The target is a YlxR domain-containing protein from the Terrabacteria group, possibly a single domain of it.

Target sequence: MKHVPLRMCVACRKRRPKGELLRVVLTEGGFLLDPTGKLPGRGAYVCPDNPDCWTEKKLRRFAGGRAKALSEALMAHLGGKDGQNTHLPAG

Starting antibody Fv, numbered sequentially along each chain: VH: EVQLVQSGAEVKKPGASVKVSCKASGYTITDFFMYWVRQAPGQGLEWIGEIYPLLSVTNFNEKFKSRATLTVDTSTSTAYLELSSLRSEDTAVYYCARDSDDIYWGQGTLVTVSS VL: DIQMTQSPSSLSASVGDRVTITCKASQNISNELAWFQQKPGKAPKGLIRSSSTLQSGVPSRFSGSGSGTDFTLTISSLQPEDFATYYCQQSGDYPWTFGQGTKVEIK

Co-folded model of the target and the binder:
């Protein structure tokens, strides 16, 4: 089994295997969510399974003035994922 | 292993500025917040502020916001705290710390402000 | 600013004793509380994060508990290398603040 690198969630600062985190990339137009990890550029990571990590307050440390928009994007993308309610799109 | 190595002691006069460096090794400096704390002789700890180097996002204790500047040079993996308009009460050991679920500290830099 | 009050300010104990240090926040900080150890002339060292999570390489005799406003650091069996000053730190709201410290002296 291959060793998986760790990354830090920017909201809670817990280190987790990279594949357990949702990548976000800052672009000229704001943050883009990168669920596949394929977008170019520098990415940061957020827990996809902890709603406390998606709040504007927790994200302000990292995102500054963009925290509200990022929070809304995360909640829209991950909404209904109360730890049990996640549905992946058919591929 | 993670190491944070800070610049040497400084002696400054009131009104001057000081720039303390913190060189990171053993990890990628842009992956983590780094914060700065100071400790006056015989006193407790005081948080100055922090930077997320990937995006140059900073957060400050309001007490220092008008006088403190935090930067990172990613090519040298070095963080900097610059504190201007120094006063005698700024005499302290200044620490950098890499912030995550494991926190690593630099060895400290004594800054003495005296006439 | 959130005020962090530690007690006691100092204590003396023997090797093997159970030592308890408390930290009280002036407002609810959930579990956003860390504990640090500092020896004279040295930088602080992280012990506990998120109220109860032991940091890597920290001996299991250290433990943390609490949430909201009341937090406790416990050393279950004090060792000679544990004499130091201990600080709590909150990260629930800016600016982050530390307690005044608790000096632990070995008899």
């Amino acid at each position: 089994m291959k060793h998986v690198p760790l990354r830090m969630c920017v909201a809670c600062r817990k280190r987790r295997p990279k594949g357990e985190l949702l990548r976000v990339v800052l672009t000229e137009g704001g943050f883009l969510l990168d669920p596949t990890g394929k977008l170019p550029g520098r990415g940061a990571y957020v827990c996809p399974d902890n709603p406390d990590c998606w709040t504007e307050k927790k994200l302000r440390r990292f995102a500054g003035g963009r925290a509200k928009a990022l929070s809304e994007a995360l909640m829209a993308h991950l909404g209904g994922k109360d730890g049990q309610n996640t549905h992946l799109p058919a591929g | 292993e993670v190491q944070l190595v800070q610049s040497g002691a400084e002696v400054k006069k009131p009104g001057a500025s000081v720039k303390v460096s913190c060189k990171a090794s053993g990890y990628t400096i842009t992956d983590f917040f780094m914060y700065w704390v100071r400790q006056a002789p015989g006193q407790g700890l005081e948080w100055i502020g922090e930077i997320y180097p990937l995006l140059s996002v900073t957060n400050f204790n309001e007490k220092f916001k008008s006088r403190a500047t935090l930067t990172v040079d990613t090519s040298t993996s070095t963080a900097y705290l610059e504190l201007s308009s120094l006063r005698s009460e700024d005499t302290a050991v200044y620490y950098c710390a890499r912030d995550s679920d494991d926190i690593y500290w630099g060895q400290g830099t004594l800054v003495t402000v005296s006439s | 600013d959130i005020q962090m009050t530690q007690s006691p300010s100092s204590l003396s104990a023997s090797v093997g004793d159970r030592v308890t240090i408390t930290c009280k926040a002036s407002q609810n900080i959930s579990n956003e509380l860390a504990w640090f150890q500092q020896k004279p002339g040295k930088a602080p060292k992280g012990l506990i994060r998120s109220s109860s999570t032991l940091q890597s390489g920290v001996p299991s005799r250290f433990s943390g508990s609490g949430s909201g406003t009341d937090f406790t650091l416990t050393i279950s069996s004090l060792q000679p290398e544990d004499f130091a000053t201990y600080y709590c730190q909150q990260s629930g709201d800016y600016p982050w603040t530390f307690g005044q410290g608790t000096k632990v002296e070995i008899k």

All structures and binding effects described here were computed, and would need testing at the bench.

The first trial, VH D101S in CDR-H3, was predicted to impair binding. The aspartate had lain against target K14 and R15, with a salt bridge and a backbone hydrogen bond to R15. Serine kept only a backbone-to-backbone hydrogen bond with target R13, and neighboring VH D102 also lost its bridge to R15. This basic stretch seemed to need an acidic partner.

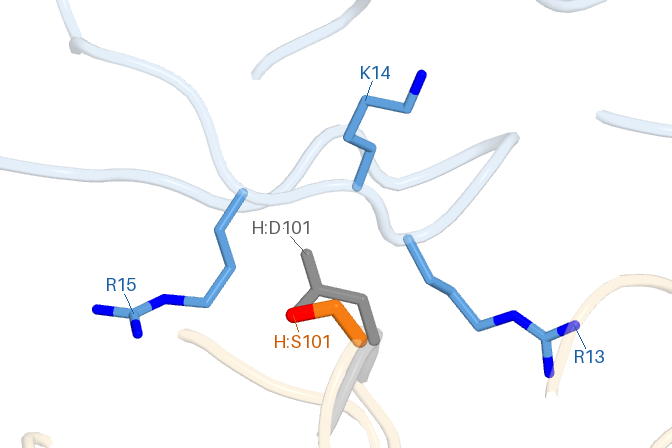
VH D101S beside target R13, K14 and R15, with the old side chain gray, the new one orange and target residues blue. These views use one predicted model apiece and draw its polar contacts as dashes; the text follows the consensus of the predictions, so the two can differ.

The second trial combined VH F33E, VH E50Y and VL E32R, and the modelled interface deteriorated sharply. VH F33 had rested on target R61 and F62, while VH E50 and VL E32 had paired with target R61 and K58, respectively. The variant had no reliable pose. Removing an aromatic contact and two charge pairs could explain that, though no single substitution could be blamed.

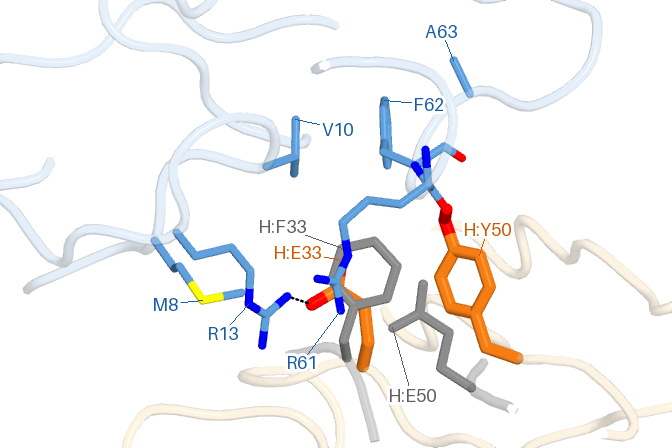
VH F33E and E50Y with target M8, V10, R13, R61, F62 and A63.

VH D101Y was disfavored by the calculation. The ring lay against target R15, but the aspartate's salt bridge and hydrogen bonds were gone, as was the bridge from VH D102. Stacking on the arginine apparently did not replace pairing with its charge.

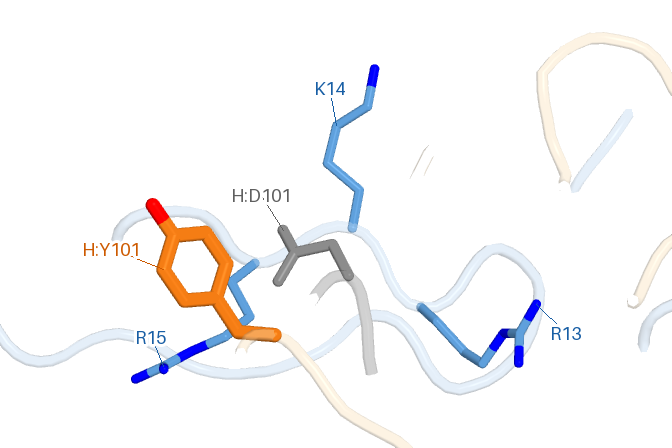
VH D101Y with target R13, K14 and R15.

With VL E32Y, in CDR-L1, predicted affinity fell. Tyrosine made contact with target C12 and K58, but gave up the glutamate's salt bridge to K58. Here too the charge seemed to be worth more than the added surface.

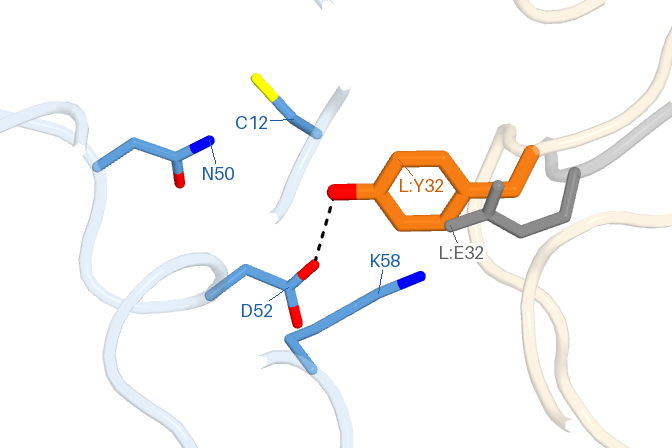
VL E32Y with target C12, N50, D52 and K58.

VL G92D, in CDR-L3, was predicted to improve binding. Glycine had only grazed target K57, whereas aspartate formed a salt bridge with this helical lysine, the likely source of the gain. An unfavorable approach of VL R49 to target R13 also disappeared. This variant became the incumbent.

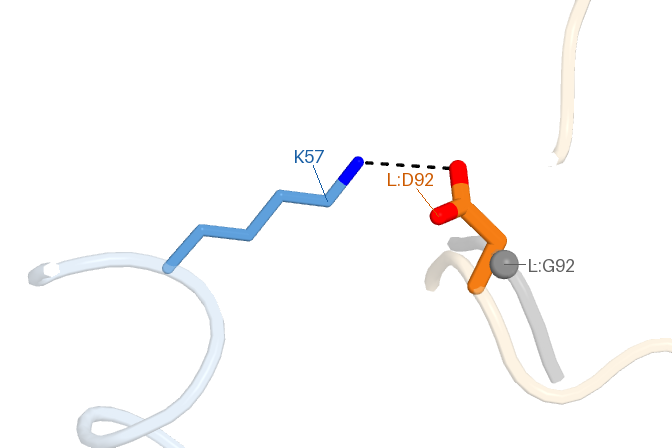
VL G92D with target K57.

VH L55A, in CDR-H2, left predicted affinity about level. Leucine had sat on a hydrophobic patch formed by target L26, F31 and F62, while alanine just brushed L26 and F62. Either leucine had contributed little, or new contacts from VH F33 to target V10 and VH V57 to target F62 compensated. The incumbent stayed.

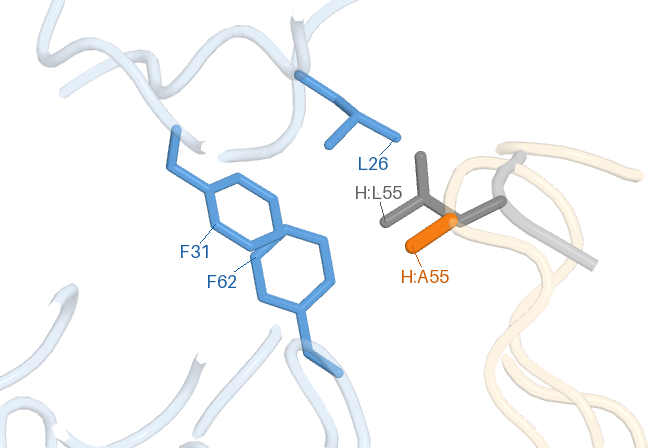
VH L55A with target L26, F31 and F62.

The modelled interface deteriorated with VH D101F. Like tyrosine, phenylalanine leaned on target R15 without the aspartate's polar bonds, and VH F32 and F33 lost contact with target R15 and M8, respectively. Small and aromatic replacements had fared alike, pointing to the missing carboxylate as the common cause.

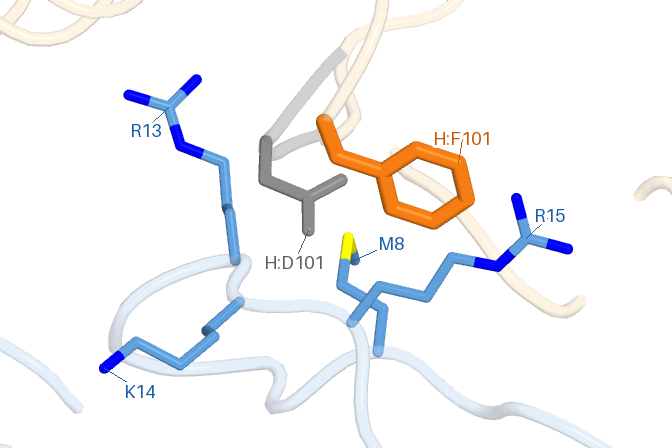
VH D101F with target M8, R13, K14 and R15.

The next trial brought together VH M34L, VH L55F and VL S51A, and predicted affinity rose. VH F55 kept the leucine's contacts with target L26, F31 and F62 and extended to R42 and A44. Neither VH 34 nor VL 51 touched the target consistently, before or after. Fuller coverage of the patch was a plausible explanation, but this trial alone could not assign credit. All three substitutions passed into the incumbent.

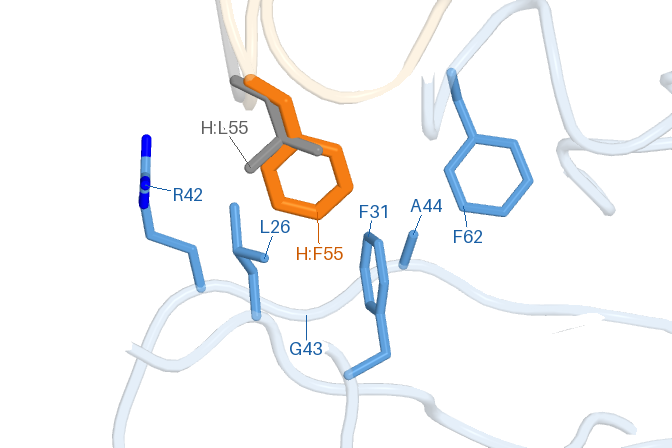
VH L55F with target L26, F31, R42, G43, A44 and F62.

The calculation favored VH F32E, in CDR-H1. Phenylalanine had rested against target M8 and R15, and glutamate exchanged those contacts for a salt bridge to R15. As at VH 101, an acid appeared to suit this arginine better than a ring. The substitution was carried forward.

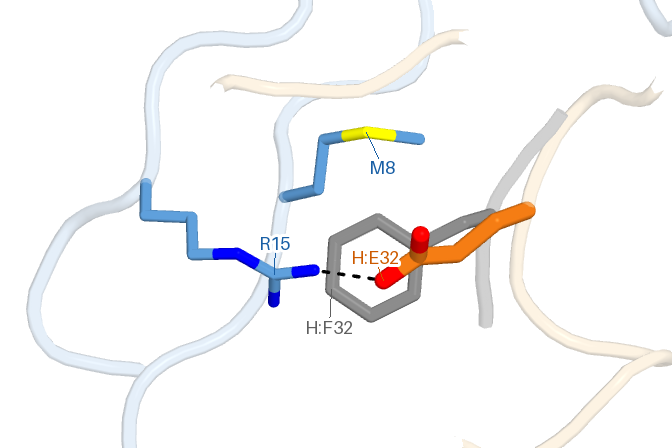
VH F32E with target M8 and R15.

VH F33Y made no clear difference to predicted binding and was not kept. Tyrosine preserved the ring's contacts with target M8, V10, R61 and F62 and added a hydrogen bond to the V10 backbone. That bond may only have repaid the cost of taking the hydroxyl out of water.

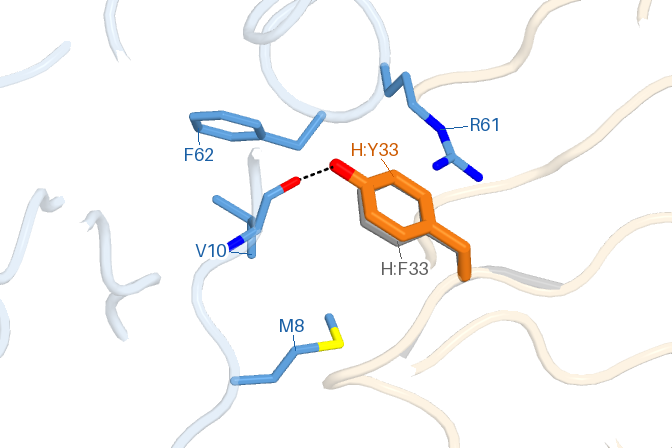
VH F33Y with target M8, V10, R61 and F62.

Together, VH F33W, Y52A and F55H were strongly disfavored by the calculation. VH W33 missed target V10, and VH A52 lost the tyrosine's hold on target V10 and F62. VH H55 hydrogen-bonded to the target G43 backbone and still met A44 and F62, but left L26, F31 and R42. Hydrophobic contact had thinned at all three positions, so the loss could not be pinned on one.

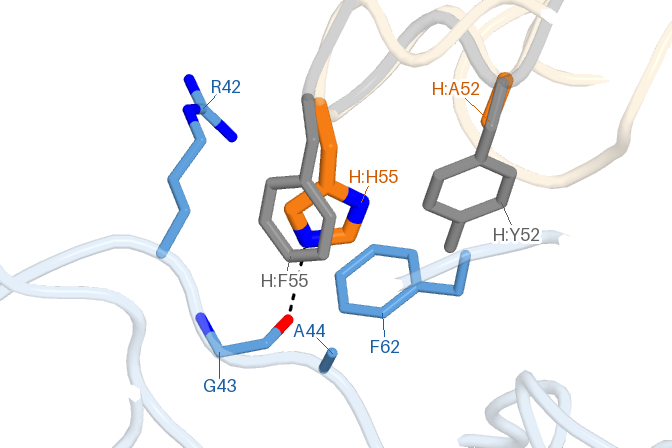
VH F55H and Y52A with target R42, G43, A44 and F62, the old binder laid onto the new pose.

Predicted affinity was essentially unchanged by the reversion VL A51S. Neither residue at this CDR-L2 position had a stable contact with the target, suggesting that alanine had added little to the earlier triple substitution. The incumbent retained it.

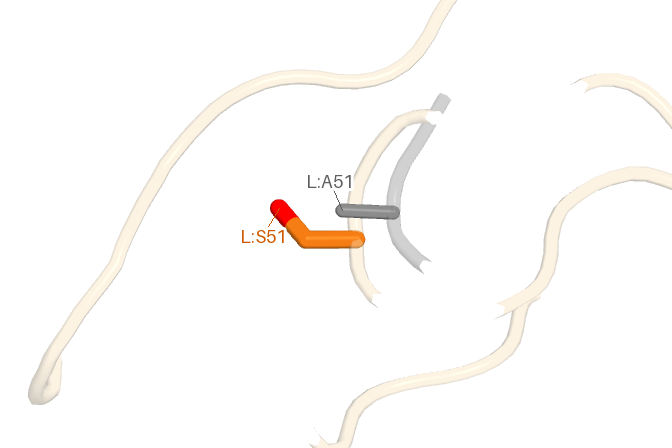
VL A51S, with no target residue near enough to be drawn.

Reverting VH 55 with F55L was predicted to weaken binding. Leucine still reached target L26, F31 and F62, but no longer R42 or A44. VH V57 also left target A63 and G64, and VH D101 lost its bridge to target R15. This isolated a contribution from phenylalanine, whose broader reach may have helped seat the rest of the interface.

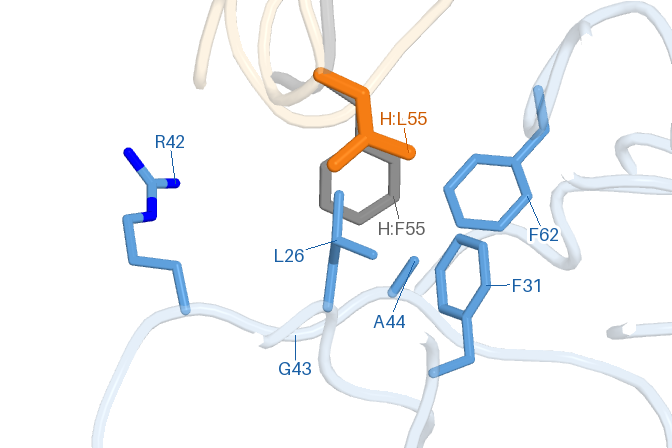
VH F55L with target L26, F31, R42, G43, A44 and F62.

With VH F55P, predicted affinity fell steeply. Proline touched only target L26 and F62, and the same VH V57 and D101 contacts were lost. Since alanine had earlier matched leucine, small size alone seemed an incomplete explanation, and proline's constrained backbone may also have distorted CDR-H2.

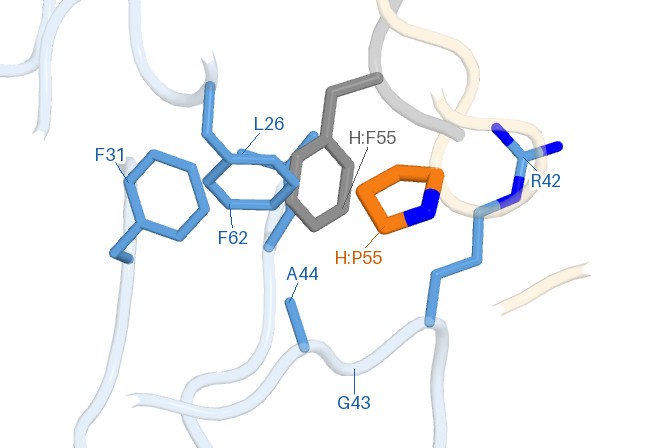
VH F55P with target L26, F31, R42, G43, A44 and F62.

The calculation was indifferent to VL S91P, in CDR-L3. Serine had made only glancing contact with target R13, and proline made no lasting contact, so there was probably little to lose. The incumbent stood.

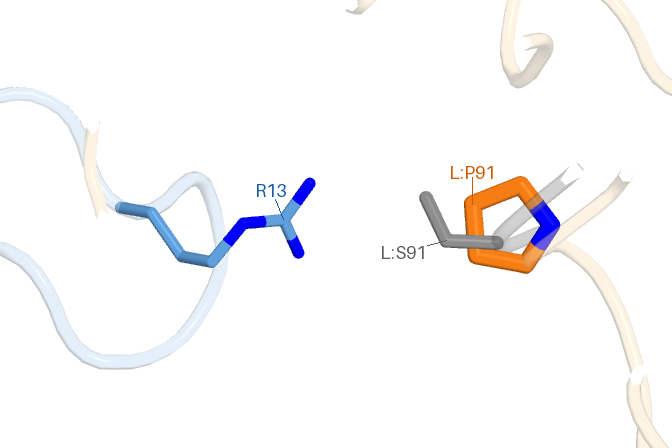
VL S91P with target R13.

VH Y52H, VH S100L and VL R49L, tried together, were predicted to impair binding severely. In the incumbent, VH Y52 lay on target V10 and F62, VH S100 hydrogen-bonded to target R15, and framework residue VL R49 skimmed target C12 and R13. The variant could not be placed with confidence, so its contacts offered no explanation.

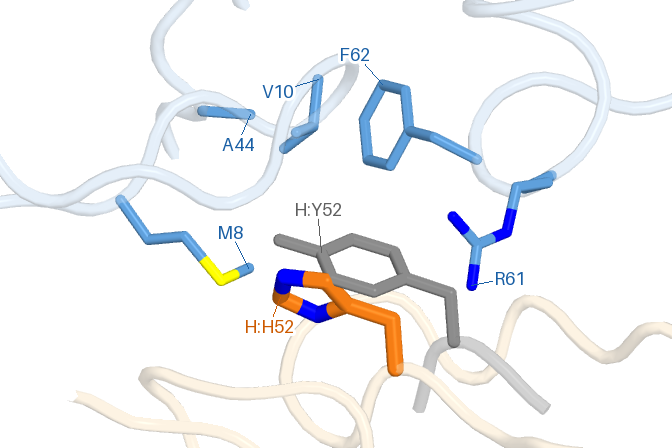
VH Y52H with target M8, V10, A44, R61 and F62.

Combining VH Y52D with VL D92Y and W96Y made the modelled interface deteriorate greatly. The substitutions put a charge where tyrosine had met target V10 and F62, removed the acid paired with target K57, and shrank the ring that had lain against target R61. Any of these could have mattered, and again no dependable pose emerged.

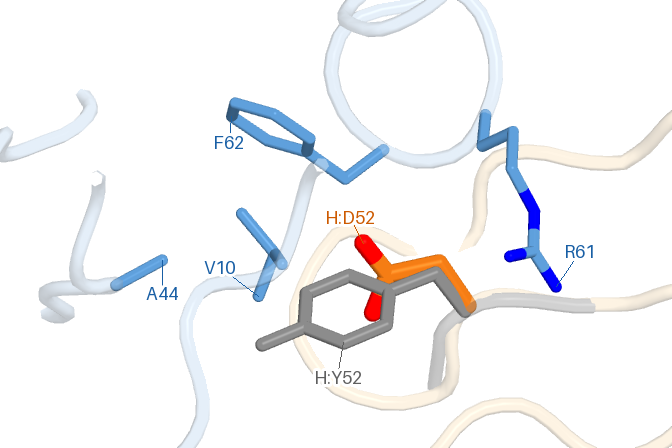
VH Y52D with target V10, A44, R61 and F62, the variant laid onto the earlier design's pose.

The best design overall carried VH F32E, M34L and L55F with VL S51A and G92D. It had a confidently modelled interface and was predicted to bind far better than the start, although VH M34L was never tested alone.

Final sequence: VH: EVQLVQSGAEVKKPGASVKVSCKASGYTITDEFLYWVRQAPGQGLEWIGEIYPLFSVTNFNEKFKSRATLTVDTSTSTAYLELSSLRSEDTAVYYCARDSDDIYWGQGTLVTVSS VL: DIQMTQSPSSLSASVGDRVTITCKASQNISNELAWFQQKPGKAPKGLIRSASTLQSGVPSRFSGSGSGTDFTLTISSLQPEDFATYYCQQSDDYPWTFGQGTKVEIK

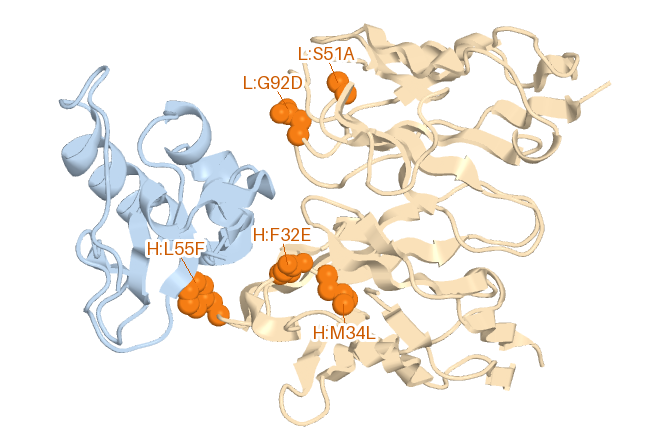
The final complex, with the target pale blue, the binder pale orange and side chains that differ from the start as orange spheres.

For this target, the predictions favor acids facing its basic residues and aromatic rings on its hydrophobic surface. Single substitutions support acids at VH 32 and 101 for target R15, at VL 32 for target K58, and at VL 92 for target K57. VH E50 and D99 also pair with target R61, and D99 with R13, though neither was tested alone.

On the hydrophobic side, the calculation favors phenylalanine at VH 55, spanning target L26, F31, R42, A44 and F62, and accepts phenylalanine or tyrosine at VH 33. VH Y52 and VL W96 look worth keeping, but were replaced only in combinations. The predictions argue against trading the paired acids for neutral side chains, even large rings, against proline at VH 55, and against disturbing several of the aromatic contacts at once.